User: What chemical problem does this site on TRAP, the Staphylococcus signal transduction protein, pose for a minibinder?

Target: MITINAIMKVNPAQRENYLELVKPLVEGANNEPGSLFYQHFEQTNEPNTFAFIERYEDEAAVEAHNNSAHFQQFFKEVSQYLVEKPEIKVLQDKA

Starting binder: NDLEELLEKEFKKLKKYSMMPMRLFREAMEKAKGDGTGELKFTLPFGFFSIEFIFDVDGMSKEEREELEKELEEMQKEMNQ

Computed backbone of the complex, before any changes:
Amino acid sequence: MITINAIMKVNPAQRENYLELVKPLVEGANNEPGSLFYQHFEQTNEPNTFAFIERYEDEAAVEAHNNSAHFQQFFKEVSQYLVEKPEIKVLQDKA
Amino acid sequence: NDLEELLEKEFKKLKKYSMMPMRLFREAMEKAKGDGTGELKFTLPFGFFSIEFIFDVDGMSKEEREELEKELEEMQKEMNQ
Repeated sequence: MITINAIMKVNPAQRENYLELVKPLVEGANNEPGSLFYQHFEQTNEPNTFAFIERYEDEAAVEAHNNSAHFQQFFKEVSQYLVEKPEIKVLQDKA
Repeated sequence: NDLEELLEKEFKKLKKYSMMPMRLFREAMEKAKGDGTGELKFTLPFGFFSIEFIFDVDGMSKEEREELEKELEEMQKEMNQ
């Protein structure tokens, strides 16, 4: 099982554009067979800082997500809405 | 469409290499015979973002961890060619 955390810091002027871009990504990711959890959250104490919390069965499931049309569309468009590079961490569960 | 060409290049790297660190770690852990403890962090850049891998290297000796680090560095060198 693979856990991925991504922190996105969004330009406040682009908030609504960013949130619209996220909707098809989250919907598509939750329809992937190897996606065990895929949700998008906003930090309570820091508006326009968001997290993706993602869990996948294995490496092949992550690769399938990265090859999906919904991820590729997000990847193509998201950088224009961010104030800094995303922070992405990948962990493998011990068990 | 220079932006489109750049994005396709970055997607190609992401598709091929994004899980290579995890595969190298899994292979090394299967062969590990040590009793060390710790955590290994490795960062792989992809254009406008990077991915930090956080590996639990419990059960790896210092020498086994160093070999894994070398393999990760060699993989990153290949990716950036």

Reply: The site combines an exposed strand, whose backbone needs hydrogen-bond partners, with helices that mix nonpolar and charged side chains. A binder has to cover the greasy surface without stranding polar groups away from water. All structures and outcomes here come from computation, and none from an assay. Each mutant of the binder is compared with the parent, the best design up to that point.

User: What does L14A/E52Y do?

Reply: Binder Leu14, in the first helix, rests on target Phe71. Binder Glu52, in the second strand, pairs its backbone with target Ile88 and Val90 and forms a salt bridge with Lys89. The mutant is predicted to diminish binding greatly. No reliable pose emerges, so lost nonpolar bulk and lost charge pairing are both only possible causes.

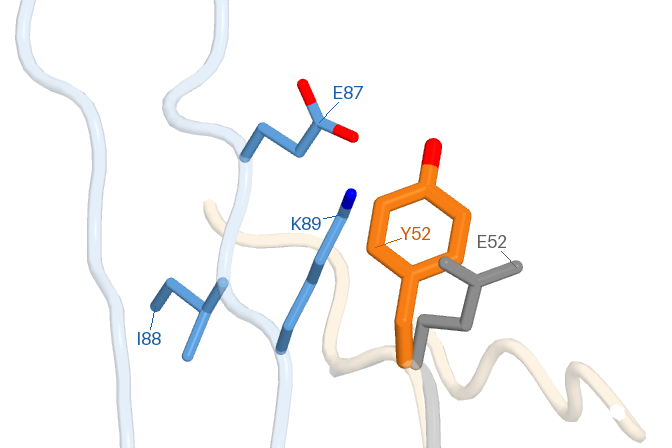
E52Y near target Glu87, Ile88 and Lys89, with the old side chain gray, the new one orange and target residues blue. Only one of the repeated predictions is pictured each time, with dashes for its possible hydrogen bonds; the text follows the consensus of the predictions, so the two can differ.

User: And R23T/R26K?

Reply: These first-helix arginines form salt bridges, Arg23 with target Glu63 and Arg26 with target Glu59. The calculation strongly disfavors the pair and cannot place the binder with confidence. Threonine and lysine may engage this acidic patch less well, although lysine keeps its charge.

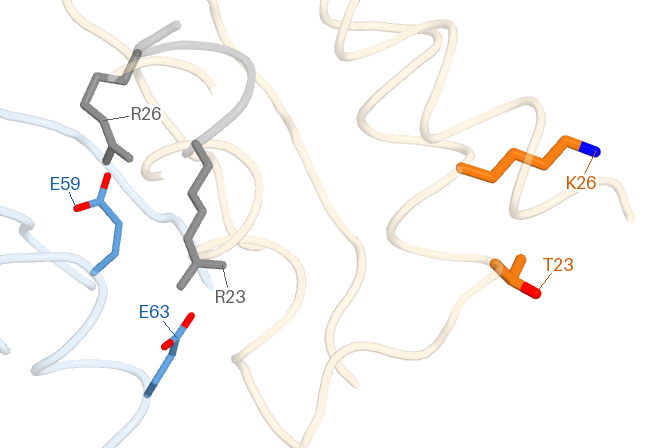
R23T/R26K laid onto the parent's pose, beside target Glu59 and Glu63.

User: How does F11I/F48D fare?

Reply: Binder Phe11 lies against target Phe71, Gln72 and Phe75, while the binder's loop residue Phe48 covers target Phe75, Val78, Ser79 and Pro86. A large destabilization is predicted, with no dependable structure. Removing two rings around target Phe75 and adding a charge there probably spoils a hydrophobic cluster.

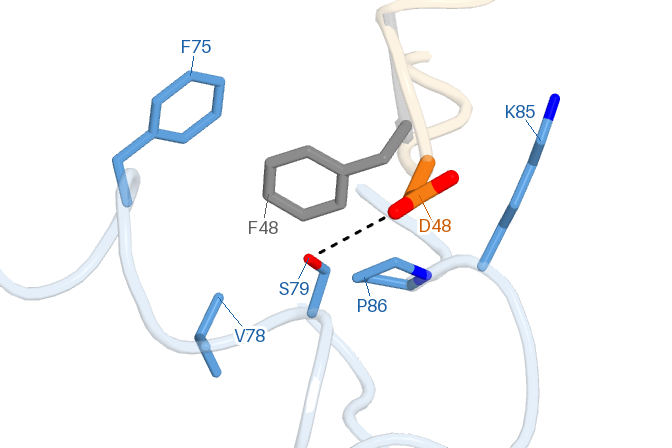
F48D with target Phe75, Val78, Ser79 and Pro86.

User: What about F48Y/S50W?

Reply: Phe48 has those same contacts, and binder Ser50 only grazes target Pro86 and Ile88. This mutant is predicted to diminish binding. Tyr48 meets target Ser79, Lys85 and Pro86 and hydrogen-bonds to the Glu84 backbone, while Trp50 leans on target Lys85. Binder Phe49 picks up target Val78, but the loop's shift toward more polar partners may be a poor trade.

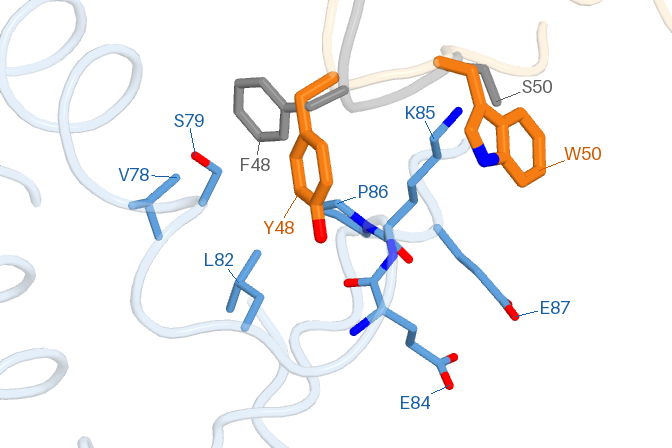
F48Y/S50W among target Ser79, Glu84, Lys85 and Pro86.

User: What happens with L14F/D56N?

Reply: Leu14 touches target Phe71, and Asp56, on the binder's second strand, forms a salt bridge with target Lys94. The pair is predicted to boost binding greatly and becomes the parent. Phe14 reaches target Asn66, Phe71 and Phe75. Asn56 pairs its backbone with target Gln92 and hydrogen-bonds to Asp93, and binder Met22 and Phe25 gain contacts nearby. Fuller packing and longer strand pairing plausibly outweigh the losses, which include the salt bridges to target Lys94, though neither mutation can take sole credit.

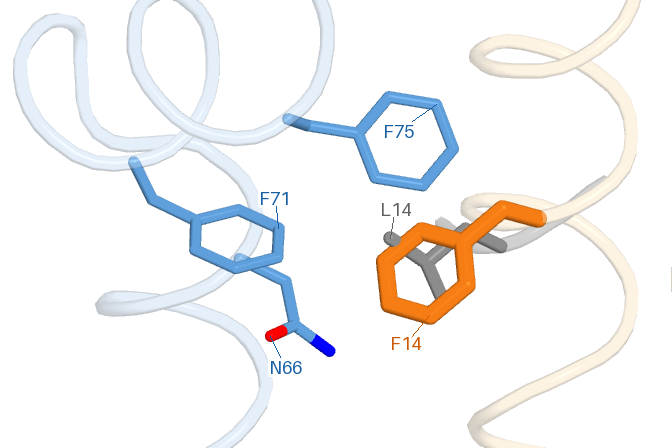
L14F with target Asn66, Phe71 and Phe75.

User: On that parent, what does S50L/E52Q do?

Reply: Ser50 scarcely meets the target, and Glu52 makes backbone bonds to target Ile88 and Val90. The calculation disfavors this mutant. Gln52 keeps those bonds and Leu50 adds one to target Ile88, yet contacts disappear elsewhere, including the salt bridge from binder Arg23 to target Glu63. A small shift in the binder's seating could be responsible.

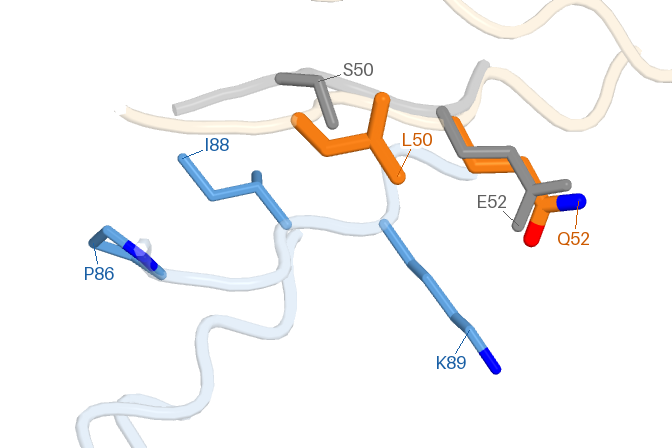
S50L/E52Q beside target Pro86, Ile88 and Lys89.

User: And R23Y/D58W?

Reply: Arg23 pairs with target Glu63, and the binder's loop residue Asp58 just brushes target Lys94. Predicted binding is essentially unchanged, so the parent stays. Tyr23 lies on target Glu59 and hydrogen-bonds to Glu63, perhaps making up for the salt bridge. Trp58 finds no lasting partner.

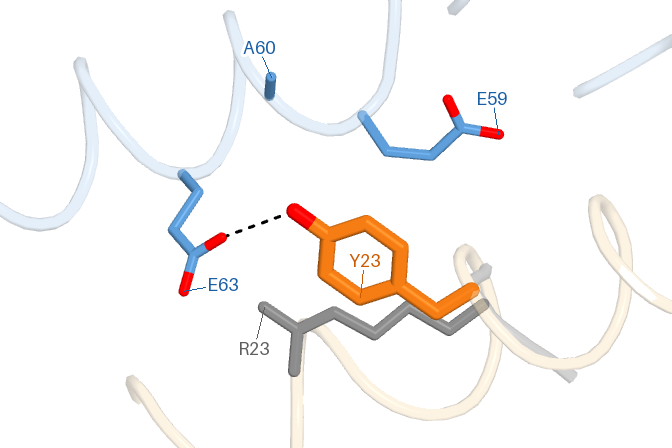
R23Y with target Glu59, Ala60 and Glu63.

User: What comes of K15P/D58S?

Reply: Binder Lys15 hydrogen-bonds to target Asn67, while Asp58 is at the fringe by target Lys94. These mutations are predicted to destabilize the complex severely, leaving its arrangement uncertain. Proline lacks the amide hydrogen that a helix needs, making it the likelier cause, though it is not tested alone.

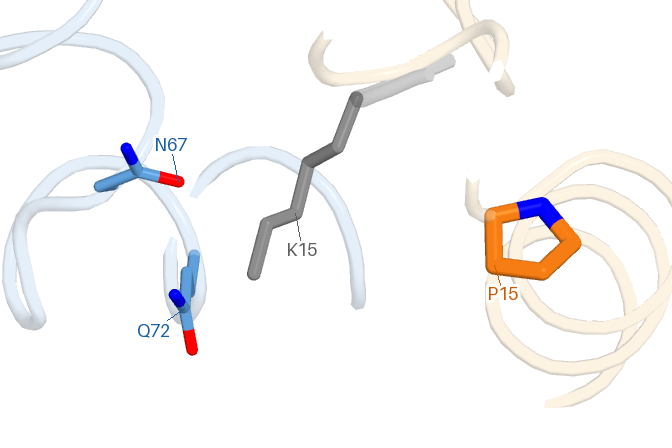
K15P superimposed on the parent's pose, near target Asn67 and Gln72.

User: How about M22W/E52K?

Reply: Binder Met22 nestles against target Ile2, Val90 and Gln92, and Glu52 pairs with the target strand. The calculation finds little difference, and the parent is retained. Trp22 keeps those neighbors and adds target Glu59 and Leu91. Lys52 preserves the backbone bonds and touches target Glu87. New strand bonds from binder Ser50 may offset packing lost by binder Phe25, Arg26 and Met29.

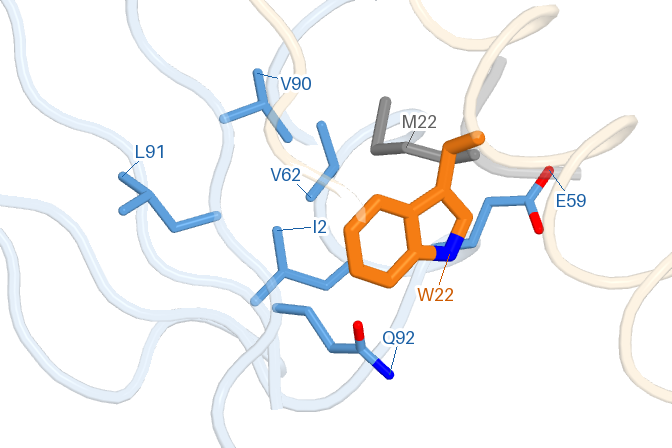
M22W among target Ile2, Glu59, Val90, Leu91 and Gln92.

User: And E10N/M22R?

Reply: Binder Glu10 hardly reaches target Phe75, whereas Met22 sits against target Ile2, Val90 and Gln92. Binding is predicted to diminish sharply, and no credible pose results. Since tryptophan is accommodated at position 22, arginine's charge among nonpolar neighbors seems a better explanation than its size, but Asn10 may contribute.

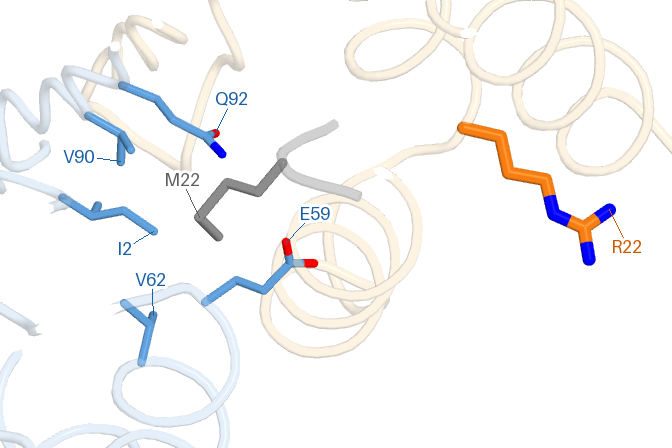
M22R laid onto the parent's pose, with target Ile2, Val62, Val90 and Gln92.

User: What does M19R/R23W do?

Reply: Binder Met19 lies across target Glu59, Val62 and Glu63, next to the Arg23 salt bridge. The mutant is heavily disfavored by the calculation, with no trustworthy structure. Despite the nearby acids, arginine may cover target Val62 poorly, and tryptophan may fail to replace the bond to target Glu63.

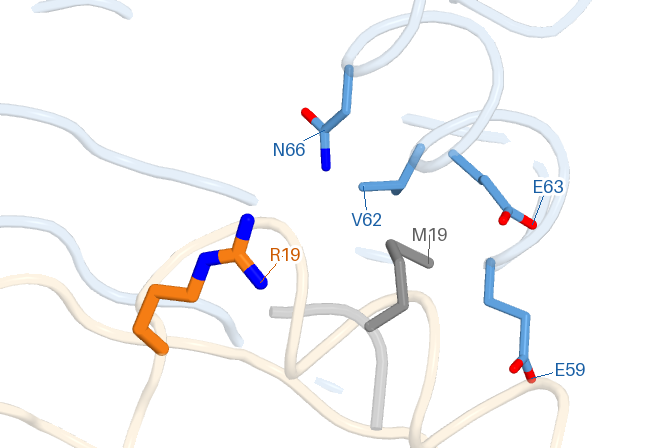
M19R overlaid on the parent's pose, with target Glu59, Val62 and Glu63.

User: What about R26N/F55Q?

Reply: Arg26 forms a salt bridge with target Glu59, and Phe55, on the binder's second strand, rests on target Gln92. The pair is predicted to destabilize the complex. Asn26 hydrogen-bonds to both those target residues, but Gln55 makes only faint contact, and binder Met19 and Met22 lose some of theirs. Neutral hydrogen bonds apparently do not repay the lost charge and packing.

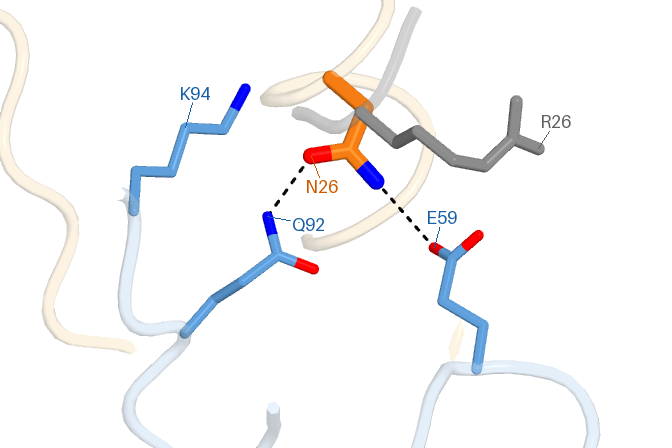
R26N with target Glu59, Gln92 and Lys94.

User: How does P45E/G47F fare?

Reply: Pro45, in the binder's first strand, has no persistent target contact, and Gly47, in the following loop, skims target Lys85. The calculation favors this mutant, which becomes the parent. Glu45 forms a salt bridge with target Lys85, and binder Phe46 adds a backbone hydrogen bond to it. Binder Ser50 bonds to target Pro86, and binder Leu7 meets target Lys76. Phe47 itself hardly touches the target, so charge pairing or a reshaped loop may explain the gain.

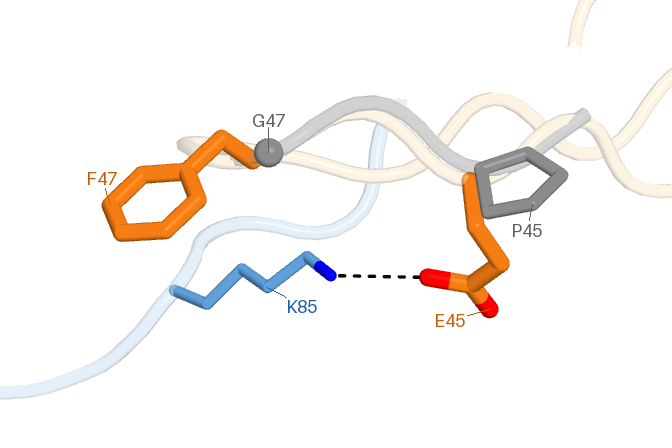
P45E/G47F beside target Lys85.

User: And E10N/F48P?

Reply: Glu10 grazes target Phe75, and Phe48 now rests on target Ser79. Diminished binding is predicted. Asn10 stays marginal and Pro48 touches target Phe75 and Ser79, but the new backbone bonds from binder Phe46 and Ser50 vanish. Proline may restrict the loop to a less suitable shape.

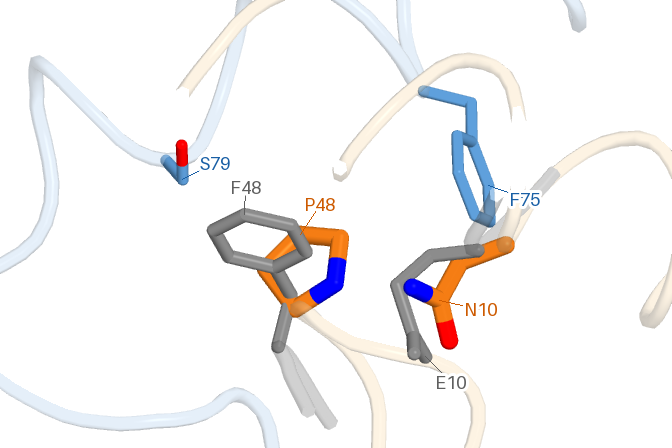
E10N/F48P with target Phe75 and Ser79.

User: What happens with F49M/F55S?

Reply: Binder Phe49 sits among target Phe75, Pro86 and Ile88, and Phe55 covers target Gln92. The calculation predicts a greatly destabilized complex and settles on no clear pose. Losing a ring near each end of the pairing strand probably removes packing that holds it in place.

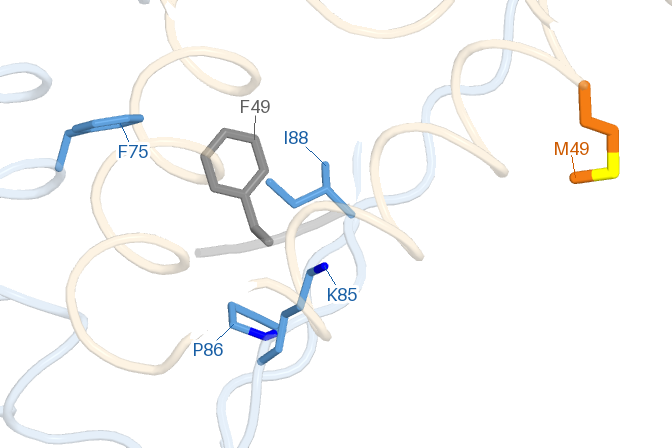
F49M laid onto the parent's pose, with target Phe75, Pro86 and Ile88.

User: What about A28K/Q76K?

Reply: Ala28 and Gln76, in the binder's first and second helices, make no sustained contact with the target. The mutant is predicted to stabilize the complex and becomes the parent. Neither lysine engages the target. Binder Met22 regains a hydrogen bond to target Gln92, while some contacts with target Glu59 fade. These changes do not clearly explain the gain.

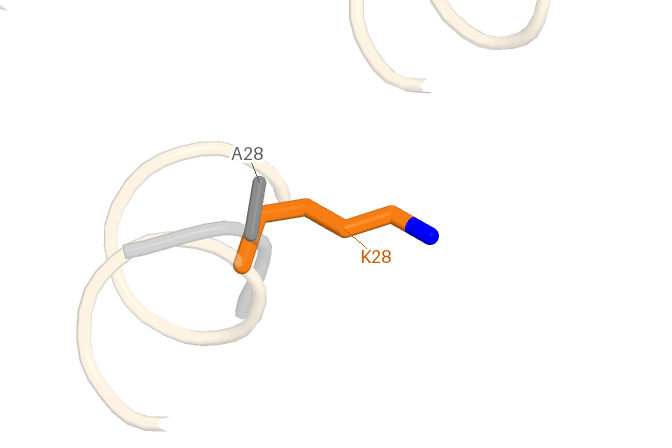
A28K, with no target residue close enough to be drawn.

User: And M19D/F55Q?

Reply: Met19 spans target Glu59, Val62 and Glu63, and Phe55 lies on target Gln92. This pair is predicted to diminish binding drastically, without a reliable pose. F55Q also appears in an earlier, milder loss, which suggests an extra cost from placing aspartate between two target glutamates, though the backgrounds differ.

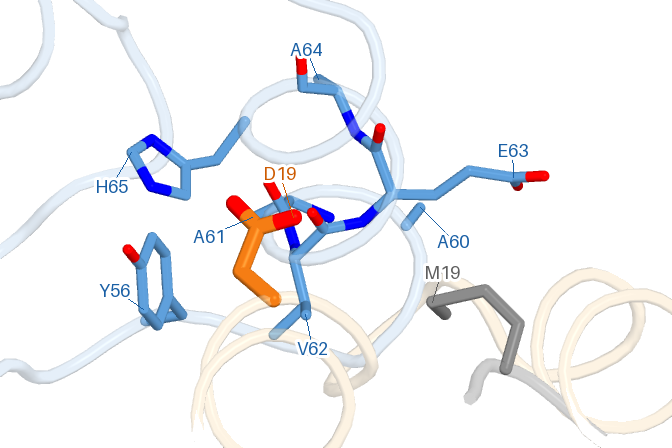
M19D superimposed on the parent's pose, near target Ala60, Val62 and Glu63.

User: What does F11E/F55Y do?

Reply: Phe11 contacts target Phe71, Gln72 and Phe75, and Phe55 contacts target Gln92. The mutant is disfavored by the calculation. Tyr55 keeps its contact. Glu11 still touches target Phe75 and forms a salt bridge with target Lys76, which binder Leu7 no longer reaches. The ion pair probably cannot replace the aromatic packing on target Phe71.

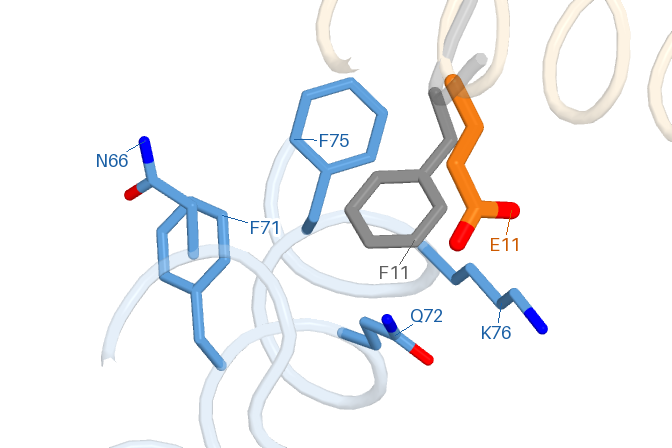
F11E with target Phe71, Gln72, Phe75 and Lys76.

User: Which design comes out best, and what does this target want?

Reply: The best carries L14F/P45E/G47F/D56N together with A28K/Q76K. It is predicted to bind far better than the start, and its interface is modelled with confidence.

Sequence: NDLEELLEKEFKKFKKYSMMPMRLFREKMEKAKGDGTGELKFTLEFFFFSIEFIFNVDGMSKEEREELEKELEEMKKEMNQ

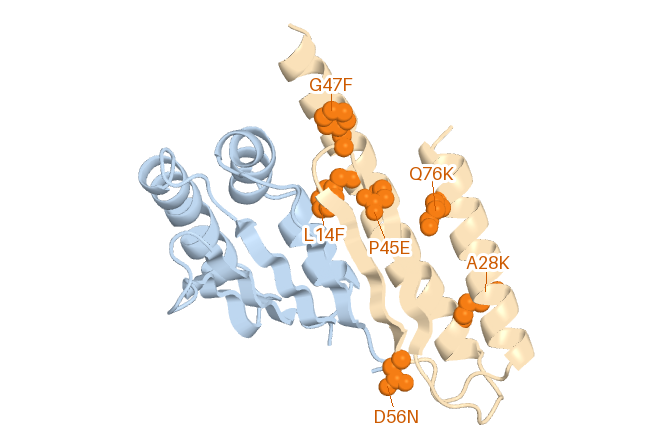
The whole final complex, with the target pale blue, the binder pale orange and side chains that differ from the start as orange spheres.

Because the mutations come in pairs, preferences at single positions are inferences. The predictions favor aromatic rings at binder positions 11, 14 and 49, gathered around target Phe71, Phe75 and Ile88. They also favor a binder strand, from Ser50 to Asn56, whose backbone pairs with target Pro86 through Gln92. Along it, position 52 can tolerate either charge, a ring suits 55, and neutral asparagine suits 56 beside target Asp93.

On the binder's first helix, the favored pattern is methionine at 19, a large nonpolar residue at 22, and arginines at 23 and 26 facing target Glu63 and Glu59, with tyrosine a possible alternative at 23. An acid at binder position 45 complements target Lys85. The predictions argue against charges at binder positions 11, 19, 22 and 48, against shrinking the hydrophobic contacts, and against proline in the contact helix or at loop position 48.